# Nanobody substitutions against a bacterial DUF2442 domain-containing protein

Target sequence: MSSLRLEDKIRLEKFWIIGGYLHIKTTSGKIIKRHKSISPKLENATKAQLLNFEILGSGIGIHWPDLDEDLSAVFLIYPERFSMPQKKAS

Starting nanobody, numbered sequentially along the chain: EVQLVESGGGLVQAGESLRLSCAASGSSGRIFEMGWYRQPPGKQREGVAAIDSRGRTIYAESVKGRFAISKANAKNTVYLQMNSLRPEDTAVYYCKVDTYFDEYWGQGTQVTVSS

Co-folded model of the target and the binder:
């Protein structure tokens, strides 16, 4: 279902954090929970840093100014489909 | 307002490689995500690859292992390295840039892979 990853109208309507879990309500009404460990920067953050977030523009993602981290709505819903940048081997 | 300039398309033989690039210019805020989409003849546009501000990548299953997306942050440029091209990769390829506020699309560049 490749269209859901790149072109979907997935937008964040509401975002909140409880007990290390990110809660996402999309504008389509879907509610998803994700543990903060989906991002090393969030996992290693202090509580104050983690709670200091901004929902971007039309709801395309979340920005954490203190962590310089961005997570897209699509990433929050389908984190398992993303790959980290490859390090140079050898 | 962001302007997107795509380049690198063309006609190649099956098995060959192409490298697409897309340079974003203008002032509209920080870039959040950049990606590539394609529209094969007679088919709907489909996502190919995307890269976010932290370098996380996602690929369509049909191109995994053959295509690689990368970016040059200092130039606000995204690249798509397309290796082992097949006739079914023939399409108009579009660059998309999502800023913190808006989305922008390139004009498209034709890629044609002949057998």
């Amino acid at each position: 279902m490749s269209s859901l990853r790149l072109e979907d109208k997935i937008r964040l309507e509401k975002f909140w954090i409880i007990g290390g879990y990110l809660h996402i309500k999309t504008t389509s009404g879907k509610i998803i929970k994700r543990h903060k460990s989906i991002s090393p920067k969030l996992e290693n953050a202090t509580k104050a840093q983690l709670l200091n977030f901004e929902i971007l523009g039309s709801g395309i993602g979340i920005h954490w100014p203190d962590l310089d981290e961005d997570l897209s709505a699509v990433f929050l819903i389908y984190p398992e489909r993303f790959s980290m940048p490859q390090k140079k081997a050898s | 307002e962001v302007q997107l300039v795509e380049s690198g398309g063309g006609l190649v033989q099956a098995g060959e490689s192409l490298r697409l690039s897309c340079a974003a210019s203008g002032s509209s805020g920080r870039i959040f995500e950049m990606g590539w989409y394609r529209q094969p003849p007679g088919k709907q546009r489909e996502g190919v690859a995307a890269i976010d501000s932290r370098g996380r990548t996602i690929y369509a299953e049909s191109v995994k292992g053959r295509f690689a997306i990368s970016k040059a942050n200092a130039k606000n440029t995204v690249y798509l390295q397309m290796n082992s091209l097949r006739p079914e990769d023939t399409a108009v390829y579009y660059c998309k840039v999502d800023t913190y506020f808006d989305e922008y699309w390139g004009q498209g560049t034709q890629v044609t892979v002949s057998s």

All structures and outcomes described here were predicted by computation, and none was measured in an experiment.

## CDR1 and CDR2

The first variant changed binder serine 28 to threonine, at a CDR1 position with no steady target contact. The calculation did not distinguish it from the starting design, which remained the reference. Thr28 also stayed clear of the target, although binder Arg54 lost a hydrogen bond to the backbone of target Asp68.

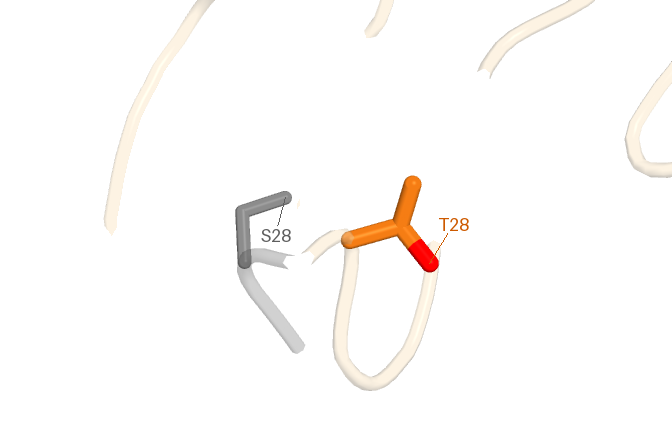
Serine 28 to threonine, with the old side chain gray and the new one orange; target residues, blue in these close-ups, are too distant to appear. These views use one predicted model apiece and draw its polar contacts as dashes; the text follows the consensus of the predictions, so the two can differ.

In CDR2, aspartate 52, also without a stable target contact, was changed to glutamate. The calculation disfavored this variant, and no reliable binding pose emerged. The original contacts offered no explanation.

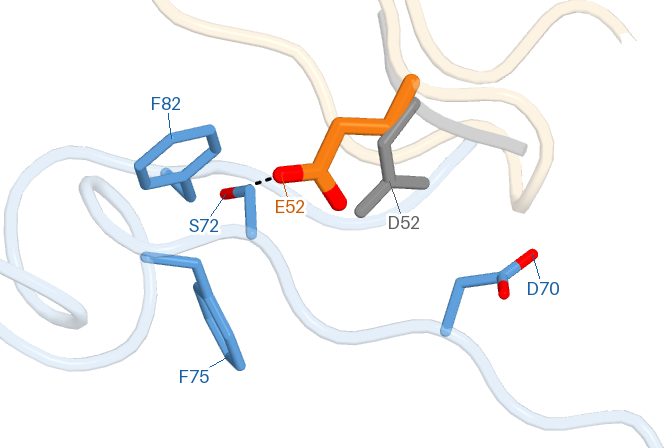
Aspartate 52 to glutamate, with target Asp70, Ser72, Phe75 and Phe82.

The substitution of phenylalanine 32 to histidine altered a CDR1 ring that lay against target Leu56, Ile60, Gly61, Asp70 and Ser72. It was disfavored, and the complex could not be modelled with confidence. A smaller, more polar ring probably suited this partly hydrophobic patch less well.

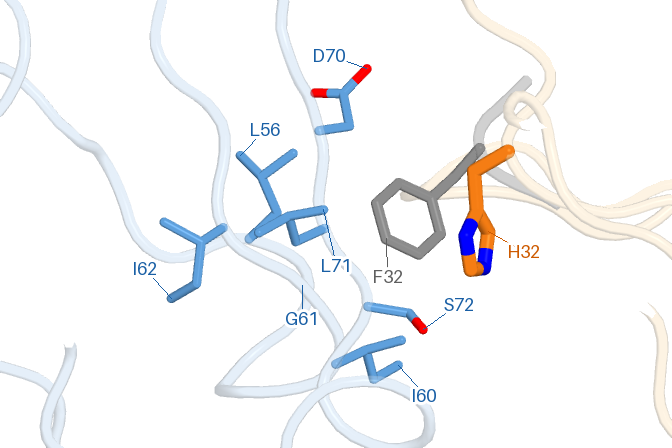
Phenylalanine 32 to histidine, with target Leu56, Ile60, Gly61, Asp70 and Ser72.

## CDR3 and the CDR2 edge

Binder tyrosine 100 was changed to methionine. The tyrosine had rested on target Leu56, His63 and Asp70, hydrogen-bonded to the last two, and formed a backbone-to-backbone hydrogen bond with Gly57. The calculation strongly disfavored the variant and found no dependable pose. Methionine may have been a poor match for the polar part of this site.

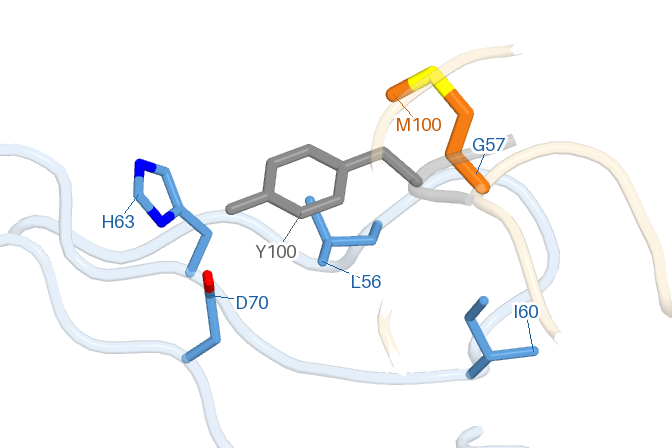
Tyrosine 100 to methionine, with target Leu56, Gly57, His63 and Asp70.

Isoleucine 58 to arginine replaced a CDR2 side chain in contact with target Arg81 and Phe82. The result was on a par with the reference, which was retained. Arg58 lay against target Leu6 and Phe82, suggesting that its aliphatic stem could stand in for isoleucine.

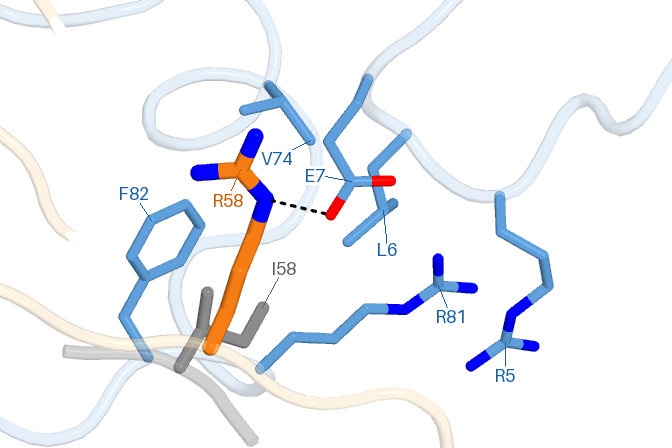
Isoleucine 58 to arginine, with target Leu6, Arg81 and Phe82.

Aspartate 98, which sat against target Ile60, was changed to serine. The calculation favored this variant, and it became the reference. Ser98 only grazed Ile60, and binder Arg54 lost its hydrogen bond to the target Asp68 backbone. The gain may therefore have come from removing a charge beside a hydrophobic side chain, where carboxylates are costly to desolvate.

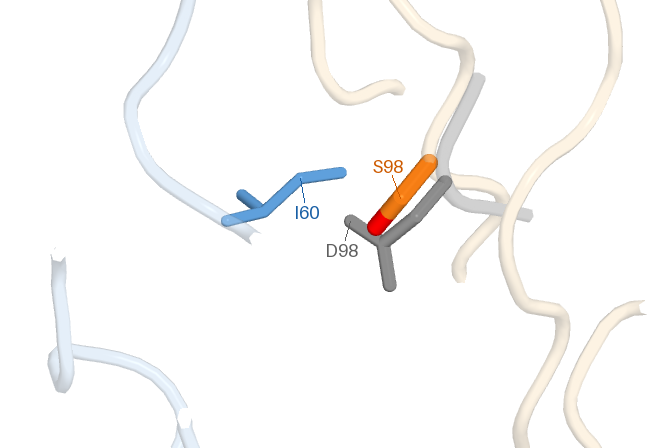
Aspartate 98 to serine, with target Ile60.

## CDR1 and CDR2 around target Asp68 and Asp70

Binder arginine 30, the salt-bridge partner of target Asp68, was changed to lysine. The variant was neither favored nor disfavored and was not adopted. Lys30 held no lasting contact, so the bridge apparently contributed little.

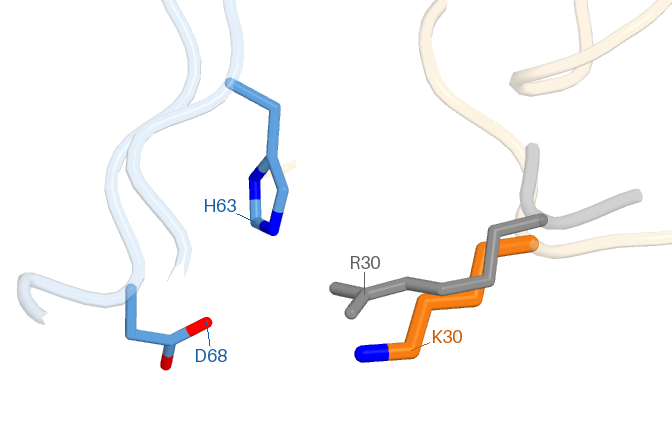
Arginine 30 to lysine, with target His63 and Asp68.

Phenylalanine 32 to serine removed the ring covering target Leu56, Ile60, Gly61, Asp70, Ser72 and, in this reference, Leu71. It was heavily disfavored, and no trustworthy pose was obtained. Serine was presumably far too small to cover that surface.

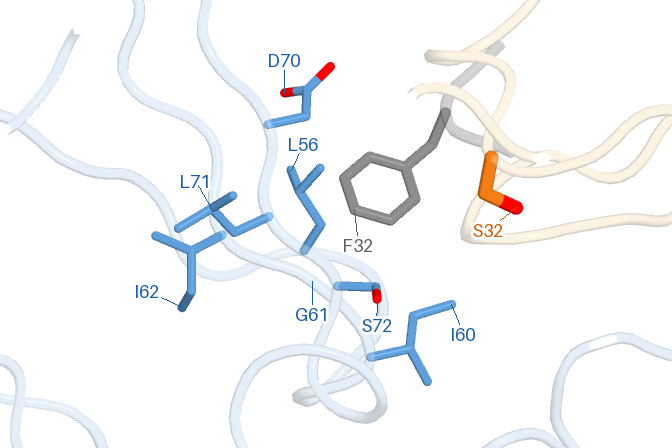
Phenylalanine 32 to serine, with target Leu56, Ile60, Gly61 and Leu71.

Arginine 54 was changed to glutamine. The arginine had formed a salt bridge with target Asp68 but also lay near the positive charge of target Lys41. This variant was favored by the calculation and took over as the reference, carrying Ser98 with it. Gln54 hydrogen-bonded to Lys41 and the Asp68 backbone. Trading repulsion for a hydrogen bond plausibly outweighed the lost bridge.

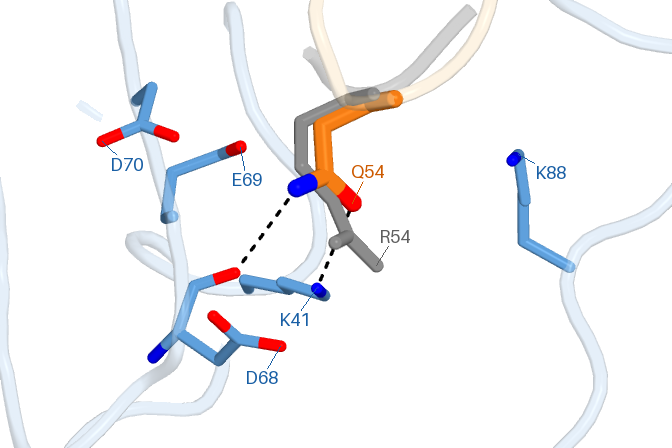
Arginine 54 to glutamine, with target Lys41, Asp68, Glu69 and Asp70.

Phenylalanine 32 to serine was then made in the Gln54 background, where the ring touched the same six target residues. The calculation disfavored it by a wide margin. Ser32 made no persistent contact, consistent with a need for a large nonpolar side chain whichever of the two residues occupied position 54.

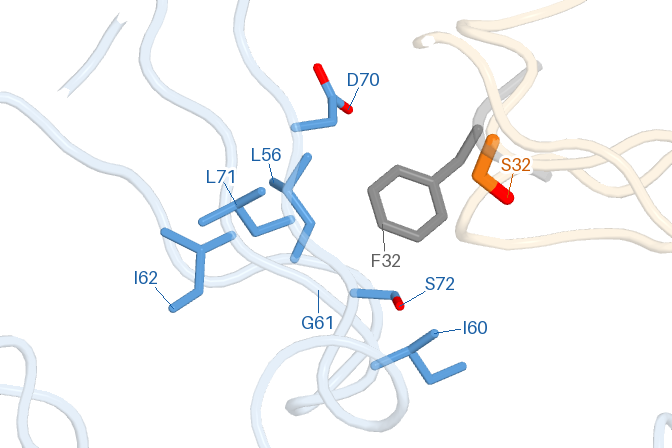
Phenylalanine 32 to serine in the Gln54 background, with target Leu56, Ile60, Gly61 and Leu71.

## The aromatic and polar contacts of CDR3 and CDR2

Tyrosine 100 to asparagine took away the ring that met target Leu56 and hydrogen-bonded to His63 and Asp70. The calculation showed no clear preference, and the tyrosine was kept. Asn100 preserved only the backbone bond to target Gly57, while binder Ser53 and Gln54 lost hydrogen bonds to target Asp70 and Asp68, respectively. New packing of binder Arg30 on target His63 and binder Glu103 on target Ile60 may have compensated.

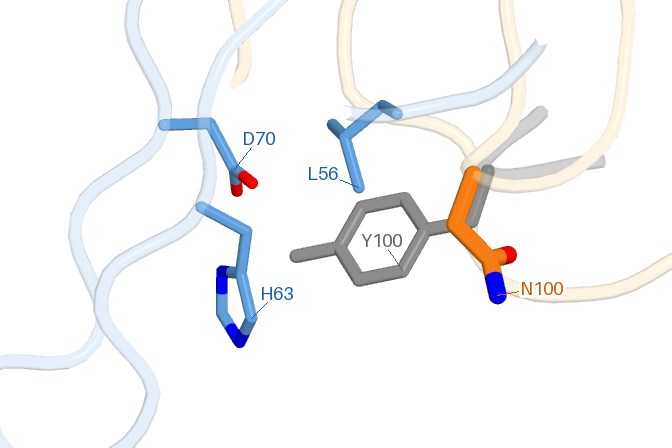
Tyrosine 100 to asparagine, with target Leu56, His63 and Asp70.

Changing tyrosine 100 to tryptophan put a larger ring at the same site. This variant came out level with the reference and was set aside. Trp100 kept the packing and the bonds to target Gly57 and Asp70, but not the bond to His63. Binder Glu33 gained a hydrogen bond to target Ser72, whereas binder Ser53 and Gln54 lost theirs. Keeping most of the tyrosine's contacts probably made the larger ring tolerable.

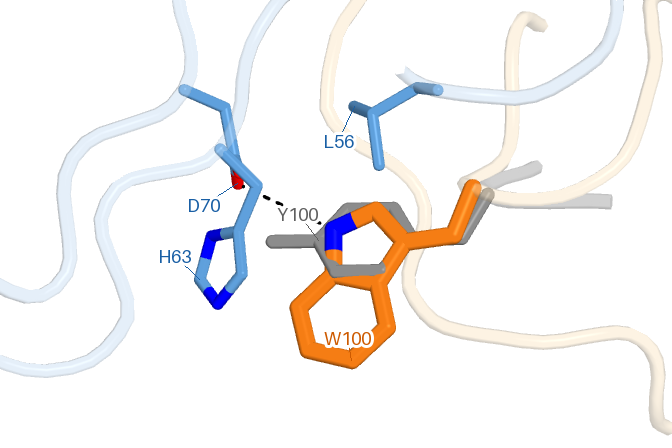
Tyrosine 100 to tryptophan, with target Leu56, His63 and Asp70.

Arginine 56 in CDR2 was changed to tyrosine. The arginine had combined a salt bridge to target Glu69, a hydrogen bond to the Asp70 backbone and packing on Phe75 and Met84. The substitution was strongly disfavored, leaving the pose uncertain. A rigid, neutral ring probably could not reproduce this pairing of a flexible stem with a charged tip.

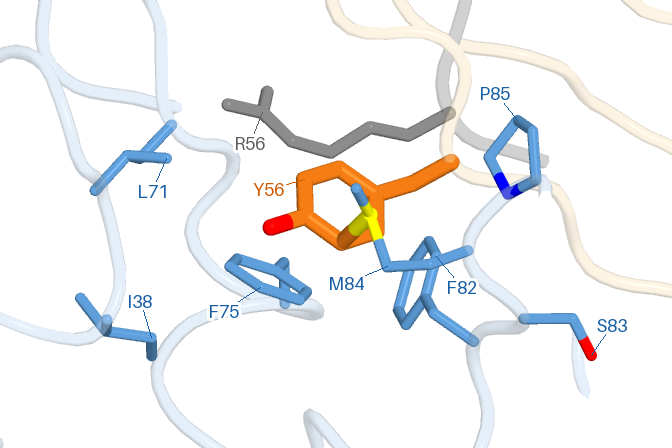
Arginine 56 to tyrosine, with target Phe75, Phe82 and Met84.

Tyrosine 100 to isoleucine placed a branched aliphatic residue where the ring had met target Leu56, His63 and Asp70. The calculation disfavored it sharply. Ile100 touched only Leu56 and lacked the backbone bond to Gly57. Both tolerated replacements had kept that bond and carried a polar group, so either feature may have mattered more than aromaticity.

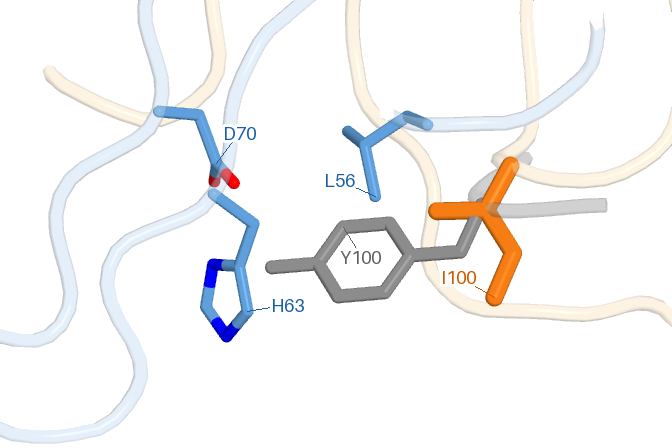
Tyrosine 100 to isoleucine, with target Leu56, His63 and Asp70.

## Positions facing target Ser72 and Glu69

Glutamate 33, a CDR1 residue without a steady target partner, was changed to leucine. The calculation favored the variant, which became the reference. Leu33 settled against target Ser72, while binder Arg56 gained packing on target Phe82 and binder Glu103 on target Ile60. Binder Gln54 and Arg56 each lost a hydrogen bond to the target backbone. Replacing a charge that had no target partner with nonpolar packing was the likely benefit.

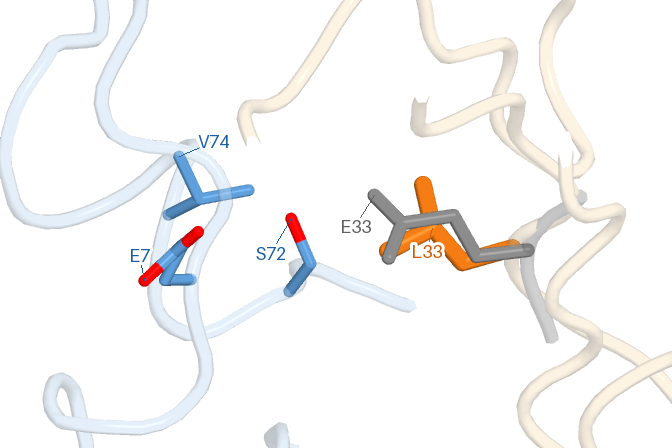
Glutamate 33 to leucine, with target Glu7, Ser72 and Val74.

Glutamine 54, by now only brushing target Lys41, Asp68, Glu69 and Pro85, was changed to lysine. The outcome was essentially unchanged, and glutamine stayed. Lys54 formed salt bridges with target Glu69 and Asp70 and a hydrogen bond to the Asp70 backbone. However, binder Arg56 lost its Glu69 bridge and binder Tyr100 its bond to target His63. A positive charge thus seemed acceptable when directed toward the acidic residues, but largely redistributed the contacts.

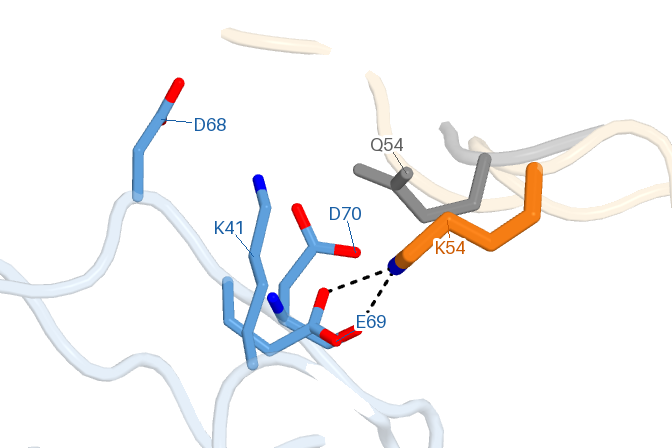
Glutamine 54 to lysine, with target Lys41, Asp68, Glu69 and Asp70.

## CDR3 and the CDR2 contact with target Phe75

Threonine 99 to aspartate altered a residue in marginal contact with target Ile60. The calculation was indifferent, and the reference stood. Asp99 remained just as peripheral, which may explain why its charge was tolerated. Binder Thr57 gained a hydrogen bond to the target Ser83 backbone, and binder Ser53 lost one to target Asp70.

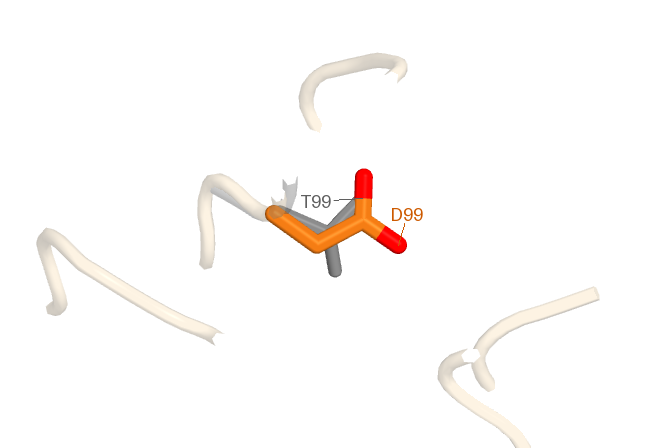
Threonine 99 to aspartate, with no target residue near enough to be drawn.

Arginine 56, which bridged to target Glu69 and lay across Phe75, Phe82 and Met84, was changed to tryptophan. The variant was strongly disfavored. Trp56 retained all three packing partners but lost the salt bridge, and a new hydrogen bond from binder Gln54 to Glu69 did not make up for it. Together with the tyrosine result, this suggested that hydrophobic contact alone was insufficient here.

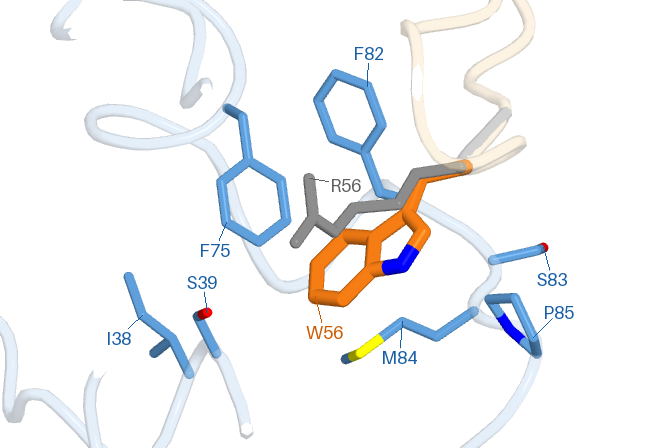
Arginine 56 to tryptophan, with target Phe75, Phe82 and Met84.

Phenylalanine 101, which scarcely reached target Gly57, was changed to arginine. The calculation rated the two designs about equally, and the substitution was not kept. Arg101 had the same faint contact, as expected for a position largely outside the interface.

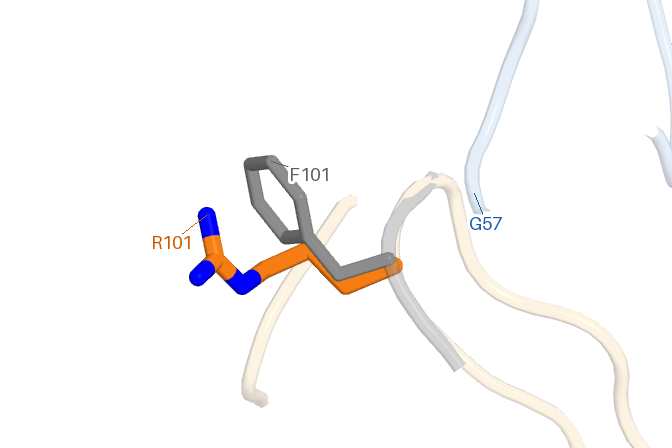
Phenylalanine 101 to arginine, with target Gly57.

## The resulting design and the target's preferences

The best design combined aspartate 98 to serine, arginine 54 to glutamine and glutamate 33 to leucine. It was strongly favored over the starting nanobody, and its interface was predicted with confidence.

Final sequence: EVQLVESGGGLVQAGESLRLSCAASGSSGRIFLMGWYRQPPGKQREGVAAIDSQGRTIYAESVKGRFAISKANAKNTVYLQMNSLRPEDTAVYYCKVSTYFDEYWGQGTQVTVSS

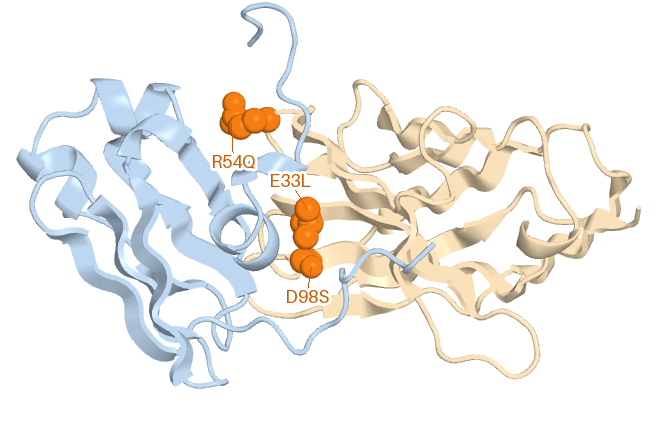
The final complex, with the target pale blue, the binder pale orange and the side chains that differ from the start as orange spheres.

The predictions favored an interface carried by binder positions 32, 56 and 100. Position 32 called for a large nonpolar ring, phenylalanine, over target Leu56, Ile60 and Gly61. Position 56 called for arginine, reaching target Glu69 while lying on Phe75, Phe82 and Met84. At position 100, beside target Gly57, His63 and Asp70, tyrosine, tryptophan and asparagine were comparable, all having a polar group and keeping the backbone hydrogen bond.

Around these, the calculation preferred leucine at 33 against target Ser72, a small neutral residue at 98 beside target Ile60, and glutamine or lysine at 54. Binder positions 28, 30, 58, 99 and 101 each tolerated the one substitution tried. The predictions argued against histidine or serine at 32, aromatic residues at 56, methionine or isoleucine at 100 and glutamate at 52, and against restoring the acidic residues at 33 and 98 or the arginine at 54 near target Lys41.